A helix with glycine and alanine on its exposed face offers little for a hydrogen bond to grip. A partner must cover a shallow, nonpolar surface while accommodating the charged side chains around it. This was the problem posed by Rpo6, a DNA-directed RNA polymerase subunit from TACK group archaea. All structures here were modelled, so every effect on binding is a prediction rather than a measurement.

Target sequence: MGWGFKLITSEKTITGPPRLTRFEKARIIGARALQISLGAPILIETPENVSHPIDIAKLELEKGFLPITIRRKLPDGSYVDIAIQDLVQAEKEG

Starting minibinder, 69 residues: DPYNELEIEIRRKGPKIKIKIKMFFEVDDVKVKMNVKIYINLKGDDPTVVIEIKFIARDVNGGEEEEDQ

Backbone model:
């Protein structure tokens, strides 16, 4: 009874808000800027006037080229991991 | 620009290296201060790396804070 229905949602089901919160965004930018400061390769083609690691990280996030997952803590203390690309896509569709 | 600052200090004493990184920035009305300390010990066959991060973020309009420890 009822087992015949299927999960209709795509594989891009988002737990929590369908976009990065301002604080999640800040954390990602800080972490990425740290990596860039330590010599990590830059994942985008930057304009000539953008050379500061923080500004580069902001652009990488804005373009959705960071292959990073975020971890959201649920009220029960467990965690879910969400790909940033999925959140960027959901925000554009919303 | 005081909200897009990055300072790096490196000290070495023998096989031990300490790196301090301070970042200040703002995004979407959230001001961030991020202090990173990296301790590298190159002694012998057992090199180690320890990273400590203190992340402070506050909403410029609401005073809300988030801290990652």
């Amino acid at each position: 009874m009822g087992w015949g229905f299927k999960l209709i949602t795509s594989e891009k089901t988002i737990t929590g808000p369908p976009r990065l919160t301002r604080f999640e965004k800040a954390r990602i930018i800080g972490a990425r800027a740290l990596q860039i400061s330590l010599g990590a390769p830059i994942l985008i083609e930057t304009p000539e006037n953008v050379s500061h690691p923080i500004d580069i990280a902001k652009l990488e996030l804005e373009k959705g080229f960071l292959p990073i997952t975020i971890r959201r803590k649920l009220p029960d203390g467990s965690y879910v991991d969400i790909a940033i690309q999925d959140l960027v896509q959901a925000e554009k569709e919303g | 620009d005081p909200y897009n600052e990055l300072e790096i200090e490196i000290r070495r004493k023998g096989p031990k290296i300490k790196i301090k990184i301070k970042m200040f920035f703002e995004v979407d009305d959230v001001k961030v201060k991020m202090n990173v300390k990296i301790y590298i010990n190159l002694k012998g066959d057992d090199p180690t790396v320890v990273i400590e991060i203190k992340f402070i973020a506050r909403d410029v309009n609401g005073g809300e804070e988030e801290e990652d420890q």

The binder laid a beta sheet across the target helix running from Arg22 to Leu38 and reached a second patch around Ile54 and Asp55. Each trial edited the best binder so far, called the working design.

## Trial 1: Positions 26, 59 and 66

The edits were glutamate 26 to aspartate, aspartate 59 to isoleucine and glutamate 66 to tryptophan. Glu26 had hydrogen-bonded through its backbone to target Lys58, Asp59 had paired with target Arg22, and Glu66 had no steady partner. Predicted binding was essentially unchanged, and the edits were dropped. The backbone bond survived, Ile59 lay against target Arg22 and Phe23, and Trp66 stayed free. Binder Asp29 now paired with that arginine, perhaps compensating for the lost salt bridge.

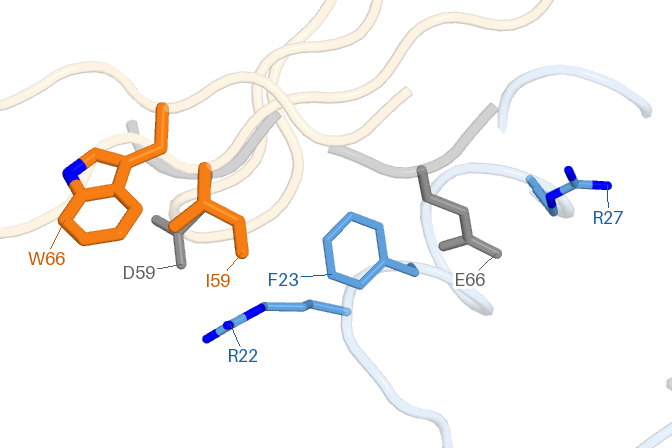
Aspartate 59 to isoleucine and glutamate 66 to tryptophan, with old side chains gray, new ones orange, and target Arg22, Phe23 and Arg27 blue. The close-ups each come from a single predicted structure, whose polar contacts are dashed; the text counts only contacts that most of the models share.

## Trial 2: Positions 6, 23 and 66

Leucine 6 went to isoleucine, methionine 23 to phenylalanine and glutamate 66 to aspartate. Leu6 had touched target Pro53, and Met23 target Ala33 and Leu34. In predicted binding, this was a step backward. The variant could not be placed reliably; stiffer side chains may have fitted the shallow surface poorly.

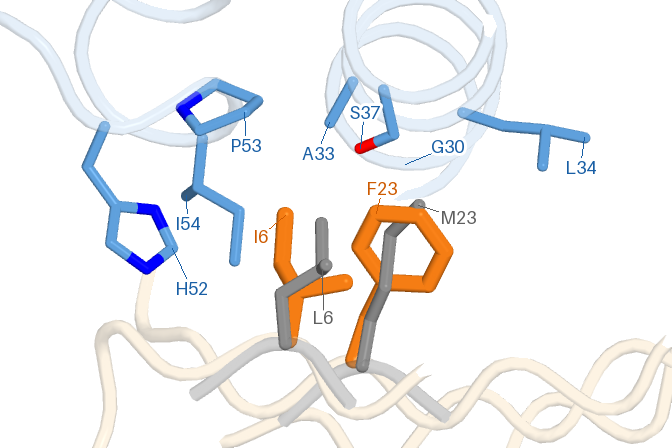
Methionine 23 to phenylalanine and leucine 6 to isoleucine, near target Ala33, Leu34 and Pro53.

## Trial 3: Positions 25, 28 and 66

Phenylalanine 25 changed to aspartate, and aspartate 28 and glutamate 66 to threonine. Phe25 had covered target Ala26, Ile29, Gly30 and Ile54, while Asp28 had engaged target Arg22 and Lys25. Binding was expected to fall steeply. No dependable arrangement emerged, but putting charge on a nonpolar patch while removing a salt bridge was plausibly costly.

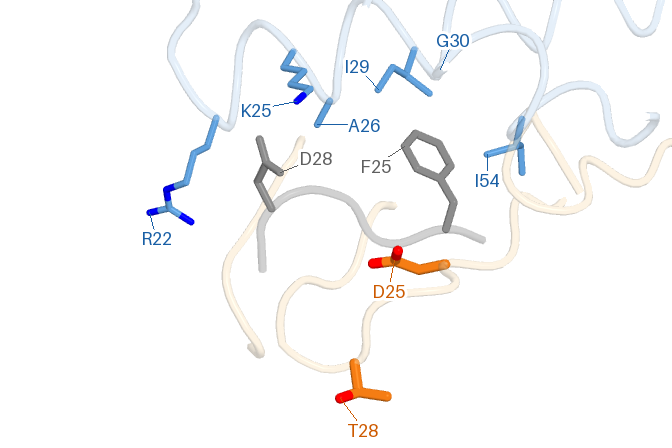
Phenylalanine 25 to aspartate and aspartate 28 to threonine, overlaid on the earlier pose near target Lys25 and Ile29.

## Trial 4: Positions 21 and 67

Isoleucine 21, against target Leu34 and Leu38, went to valine, and the unengaged glutamate 67 to histidine. Modelled affinity probably rose, and this became the working design. Val21 kept only Leu34, His67 reached target Phe23, and binder Leu6 and Ile8 met target Ser37. Either a resettled sheet or the new loop contact could explain the gain.

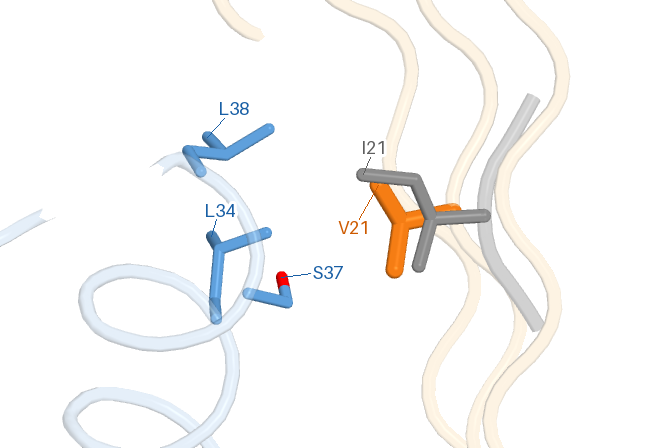
Isoleucine 21 to valine, near target Leu34, Ser37 and Leu38.

## Trial 5: Positions 4 and 66

Asparagine 4, which touched target Ile54 and hydrogen-bonded to target Asp55, went to arginine, and the free glutamate 66 to leucine. Computed binding was about the same, so neither edit was kept. Arg4 formed a salt bridge with Asp55 and Leu66 met target Phe23, attractive contacts that brought no clear benefit.

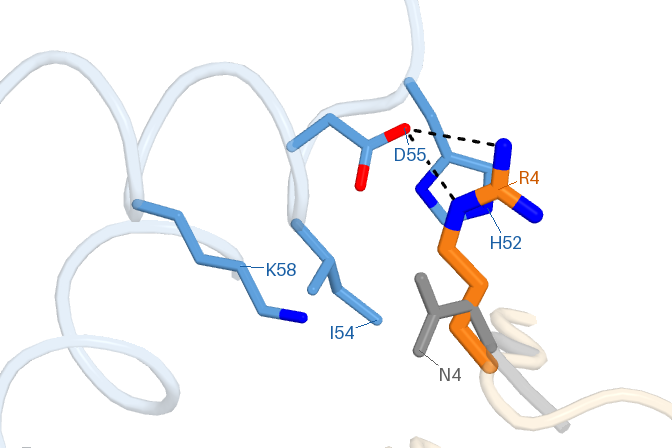
Asparagine 4 to arginine, near target His52, Ile54 and Asp55.

## Trial 6: Positions 26, 29 and 53

The edits were glutamate 26 to tryptophan, aspartate 29 to arginine and isoleucine 53 to valine. Glu26's backbone had bonded to target Lys58, Asp29 had grazed target Arg22, and Ile53 had made no lasting contact. Predicted binding took a long step backward. The placement was uncertain, though removing acids beside basic target residues may have hurt.

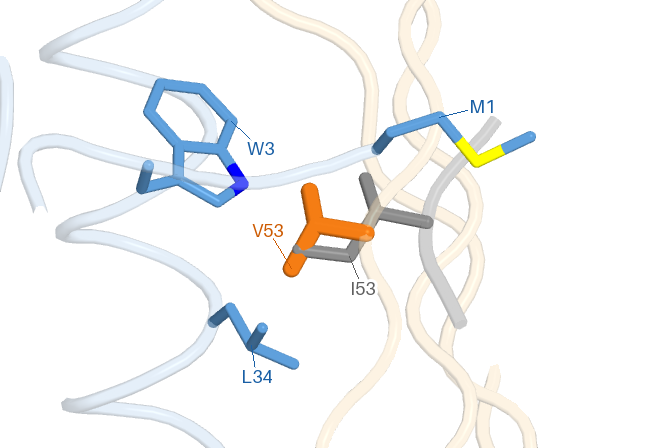
Isoleucine 53 to valine, overlaid on the earlier pose with target Met1, Trp3 and Leu34.

## Trial 7: Positions 4, 5 and 66

Asparagine 4 to arginine and glutamate 66 to leucine returned, joined by glutamate 5 to serine. Glu5 had only brushed target Ile54. Binding was expected to rise, and all three edits were carried forward. Arg4 and Leu66 repeated their earlier contacts, while Ser5 skimmed target His52 and Ile54. Only the serine distinguished this from trial 5, so shedding a negative charge near target Asp55 may have tipped the balance.

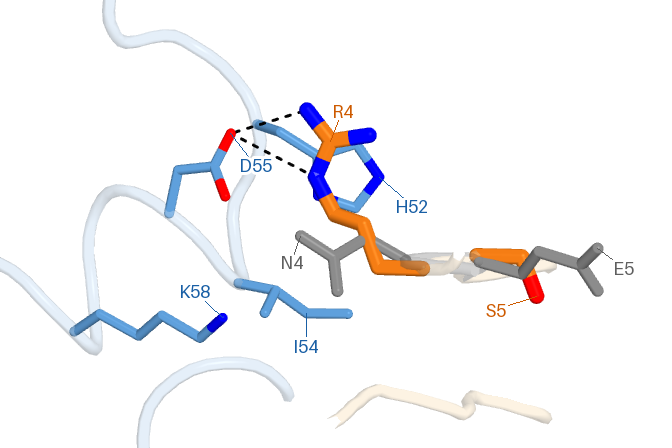
Asparagine 4 to arginine and glutamate 5 to serine, near target His52, Ile54 and Asp55.

## Trial 8: Positions 23, 36 and 59

Methionine 23 went to tyrosine, valine 36 to leucine and aspartate 59 to serine. Met23 had covered target Gly30, Ala33 and Leu34, Val36 had shared that leucine, and Asp59 had paired with target Arg22. Computed affinity probably sank far below the working design's. With no trustworthy complex, crowding over the helix and the lost salt bridge remained conjectures.

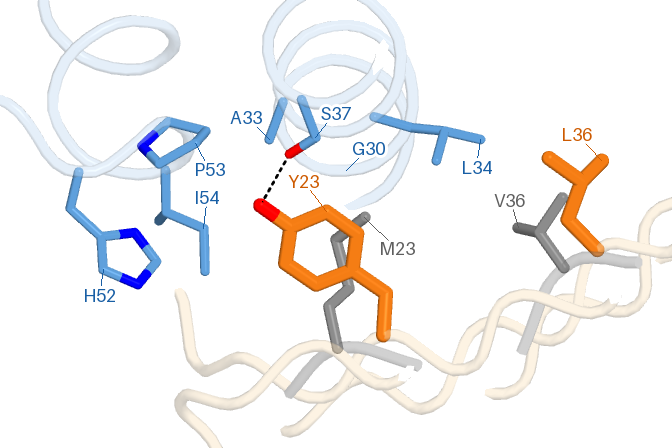
Methionine 23 to tyrosine and valine 36 to leucine, near target Gly30, Ala33 and Leu34.

## Trial 9: Positions 28, 32 and 57

The edits were aspartate 28 to alanine, valine 32 to threonine and alanine 57 to arginine. Asp28 had paired with target Lys25, Val32 had grazed target Ala26, and Ala57 had touched target Phe23. Predicted binding was greatly weakened, and the geometry was unresolved. A more positive binder may have been unwelcome at the helix's basic end.

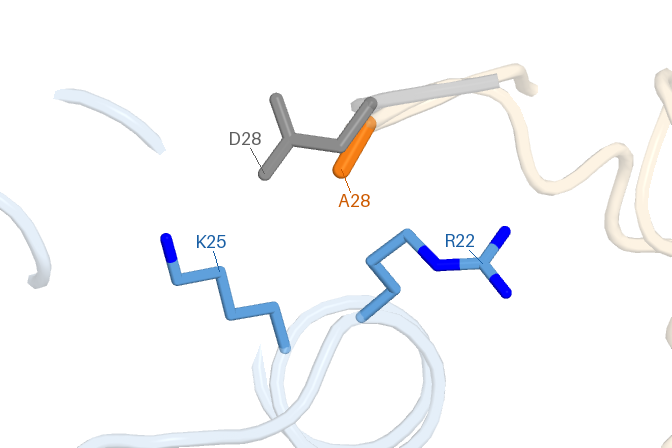
Aspartate 28 to alanine, near target Arg22 and Lys25.

## Trial 10: Positions 5 and 34

Serine 5, at the fringe of the interface, went to arginine, and methionine 34, against target Gly30 and Leu34, to threonine. For modelled binding, this was a large setback. Arg5 remained peripheral, Thr34 lost touch with the target, and binder Arg4 and Leu6 left target Ile54. Threonine was probably too short, although the arginine may have contributed.

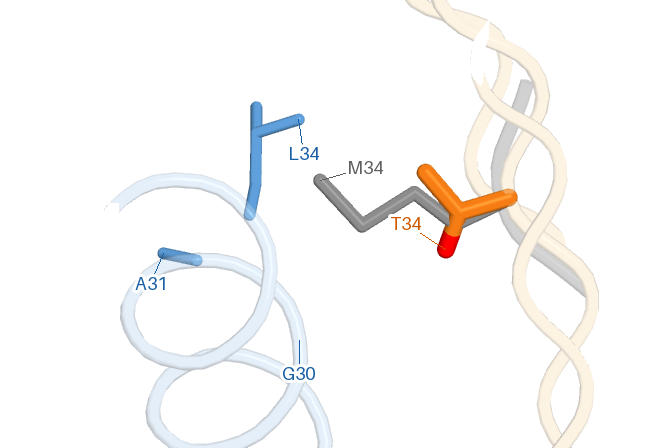
Methionine 34 to threonine, near target Gly30, Ala31 and Leu34.

## Trial 11: Positions 8, 62 and 68

Isoleucine 8 changed to lysine, glycine 62 to threonine and aspartate 68 to proline. Ile8 had brushed target Ser37; the others had no steady partners. Binding was expected to rise, and the variant became the working design. Lys8 hydrogen-bonded to the backbone of that serine, Pro68 and binder Phe55 met target Phe23, and Thr62 stayed free. Securing both ends of the helix may have helped.

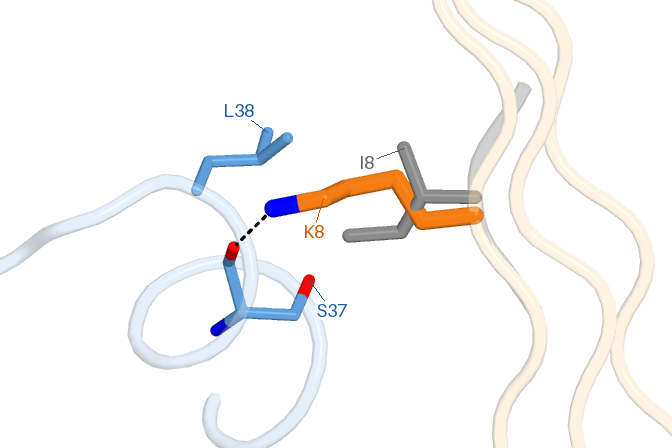
Isoleucine 8 to lysine, near target Ser37 and Leu38.

## Trial 12: Positions 26, 27 and 55

Glutamate 26 went to glycine, valine 27 to tryptophan and phenylalanine 55 to tyrosine. Glu26 had bonded to target Lys58; Val27 had touched target Lys25, Ala26 and Ile29, and Phe55 target Phe23, Ala26 and Arg27. Predicted affinity probably sank. Gly26 kept the backbone bond, Trp27 added target Arg22, and Tyr55 hydrogen-bonded to Arg27's backbone but lost its other partners. Binder Asp28 also loosened, so the losses apparently outweighed the gains.

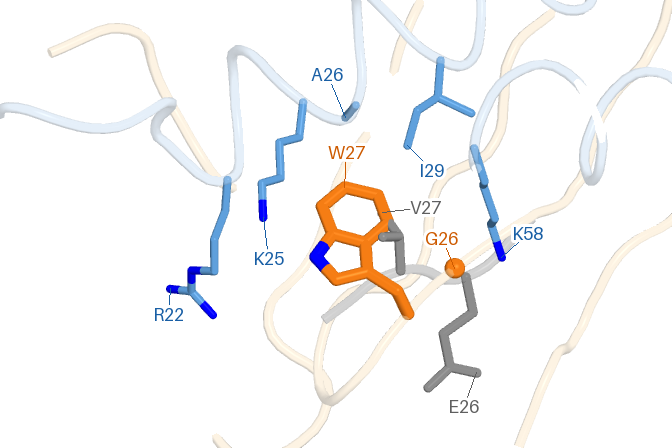
Valine 27 to tryptophan and glutamate 26 to glycine, near target Arg22, Lys25 and Lys58.

## Trial 13: Positions 4, 5 and 23

The edits were arginine 4 to aspartate, serine 5 to glutamate and methionine 23 to phenylalanine. Arg4 had paired with target Asp55, Ser5 had been marginal, and Met23 had covered the helix. Computed binding was weakened. Neither acid engaged the target, perhaps repelled by Asp55. Phe23 traded target Gly30 for His52 and Ile54, and binder Leu6 lost contacts.

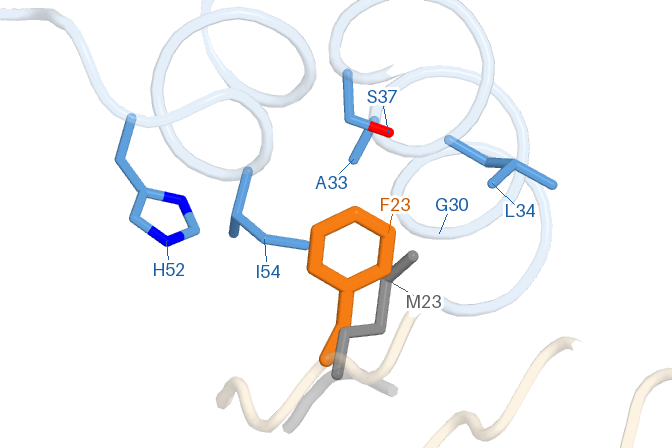
Methionine 23 to phenylalanine, near target Gly30, His52 and Ile54.

## Trial 14: Positions 4, 19 and 23

Arginine 4 went to alanine, isoleucine 19 to valine and methionine 23 to histidine. Arg4 and Met23 had sat as before, and Ile19 had grazed target Leu38. This was a large step backward in predicted binding. Ala4 kept only target Ile54, Val19 was unengaged, and His23 missed target Gly30. The lost salt bridge and a polar ring on nonpolar ground were both plausible causes.

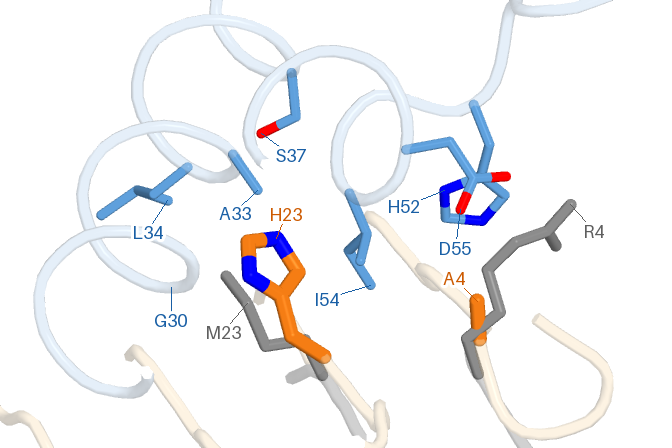
Methionine 23 to histidine and arginine 4 to alanine, near target Gly30, Leu34 and Asp55.

## Trial 15: Positions 23, 28 and 34

Methionine 23 changed to histidine, aspartate 28 to tryptophan and methionine 34 to leucine. Both methionines had touched target Gly30, and Asp28 had paired with target Lys25. Binding was expected to fall sharply. No reliable placement was found, so contacts could not explain the loss.

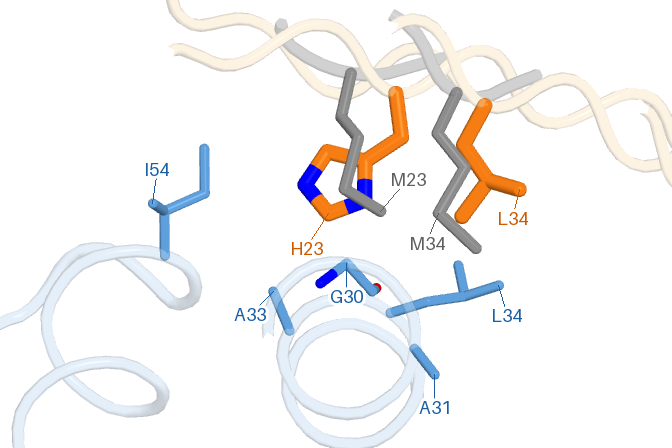
Methionine 23 to histidine and methionine 34 to leucine, near target Gly30 and Leu34.

## Trial 16: Positions 4, 25 and 28

Arginine 4 went to lysine, phenylalanine 25 to methionine and aspartate 28 to tryptophan. Their partners had included target Asp55, Ile29 and Lys25, respectively. Modelled affinity probably dropped far below the working design's. Lys4 kept the salt bridge and Met25 the ring's partners, whereas Trp28 lost the pairing with Lys25 and the backbone bond to target Arg22. That implicated position 28 without isolating it.

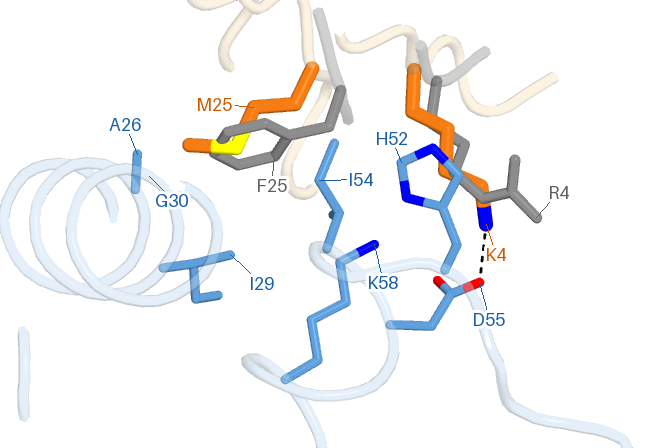
Phenylalanine 25 to methionine and arginine 4 to lysine, near target Ile29, Ile54 and Asp55.

## What the site favored

The best design came from trial 11 and was predicted to bind far better than the start. It carried Arg4, Ser5, Lys8, Val21, Thr62, Leu66, His67 and Pro68.

Final sequence: DPYRSLEKEIRRKGPKIKIKVKMFFEVDDVKVKMNVKIYINLKGDDPTVVIEIKFIARDVNTGEELHPQ

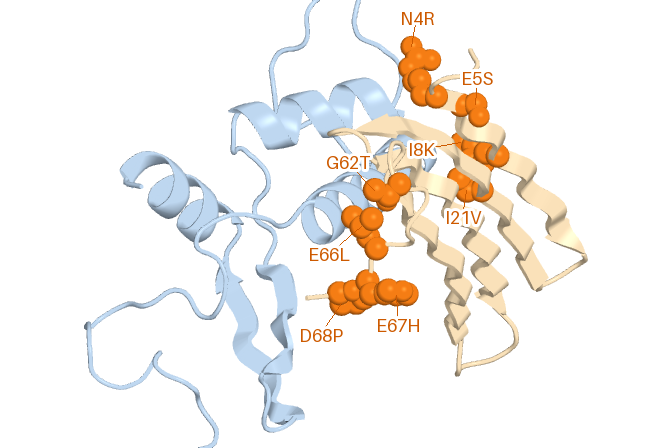
The final complex, with target pale blue, binder pale orange and side chains differing from the start as orange spheres.

The predictions favored a nonpolar centre, with binder Met23, Phe25 and Met34 over target Gly30, flanked by Val21, Val27, Val36 and Phe55. At the rim they favored complementary partners: binder Asp28 beside target Arg22 and Lys25, Arg4 and a neutral residue 5 near target Asp55, a hydrogen-bond donor at position 8, and nonpolar loop residues around target Phe23. Binder Asp59 appeared more negotiable.

Because edits came in groups, the cautions were inferences. The predictions argued against rings at binder position 23, charge at 25, a short polar residue at 34, acids at 4 and 5, and replacing the aspartate at 28.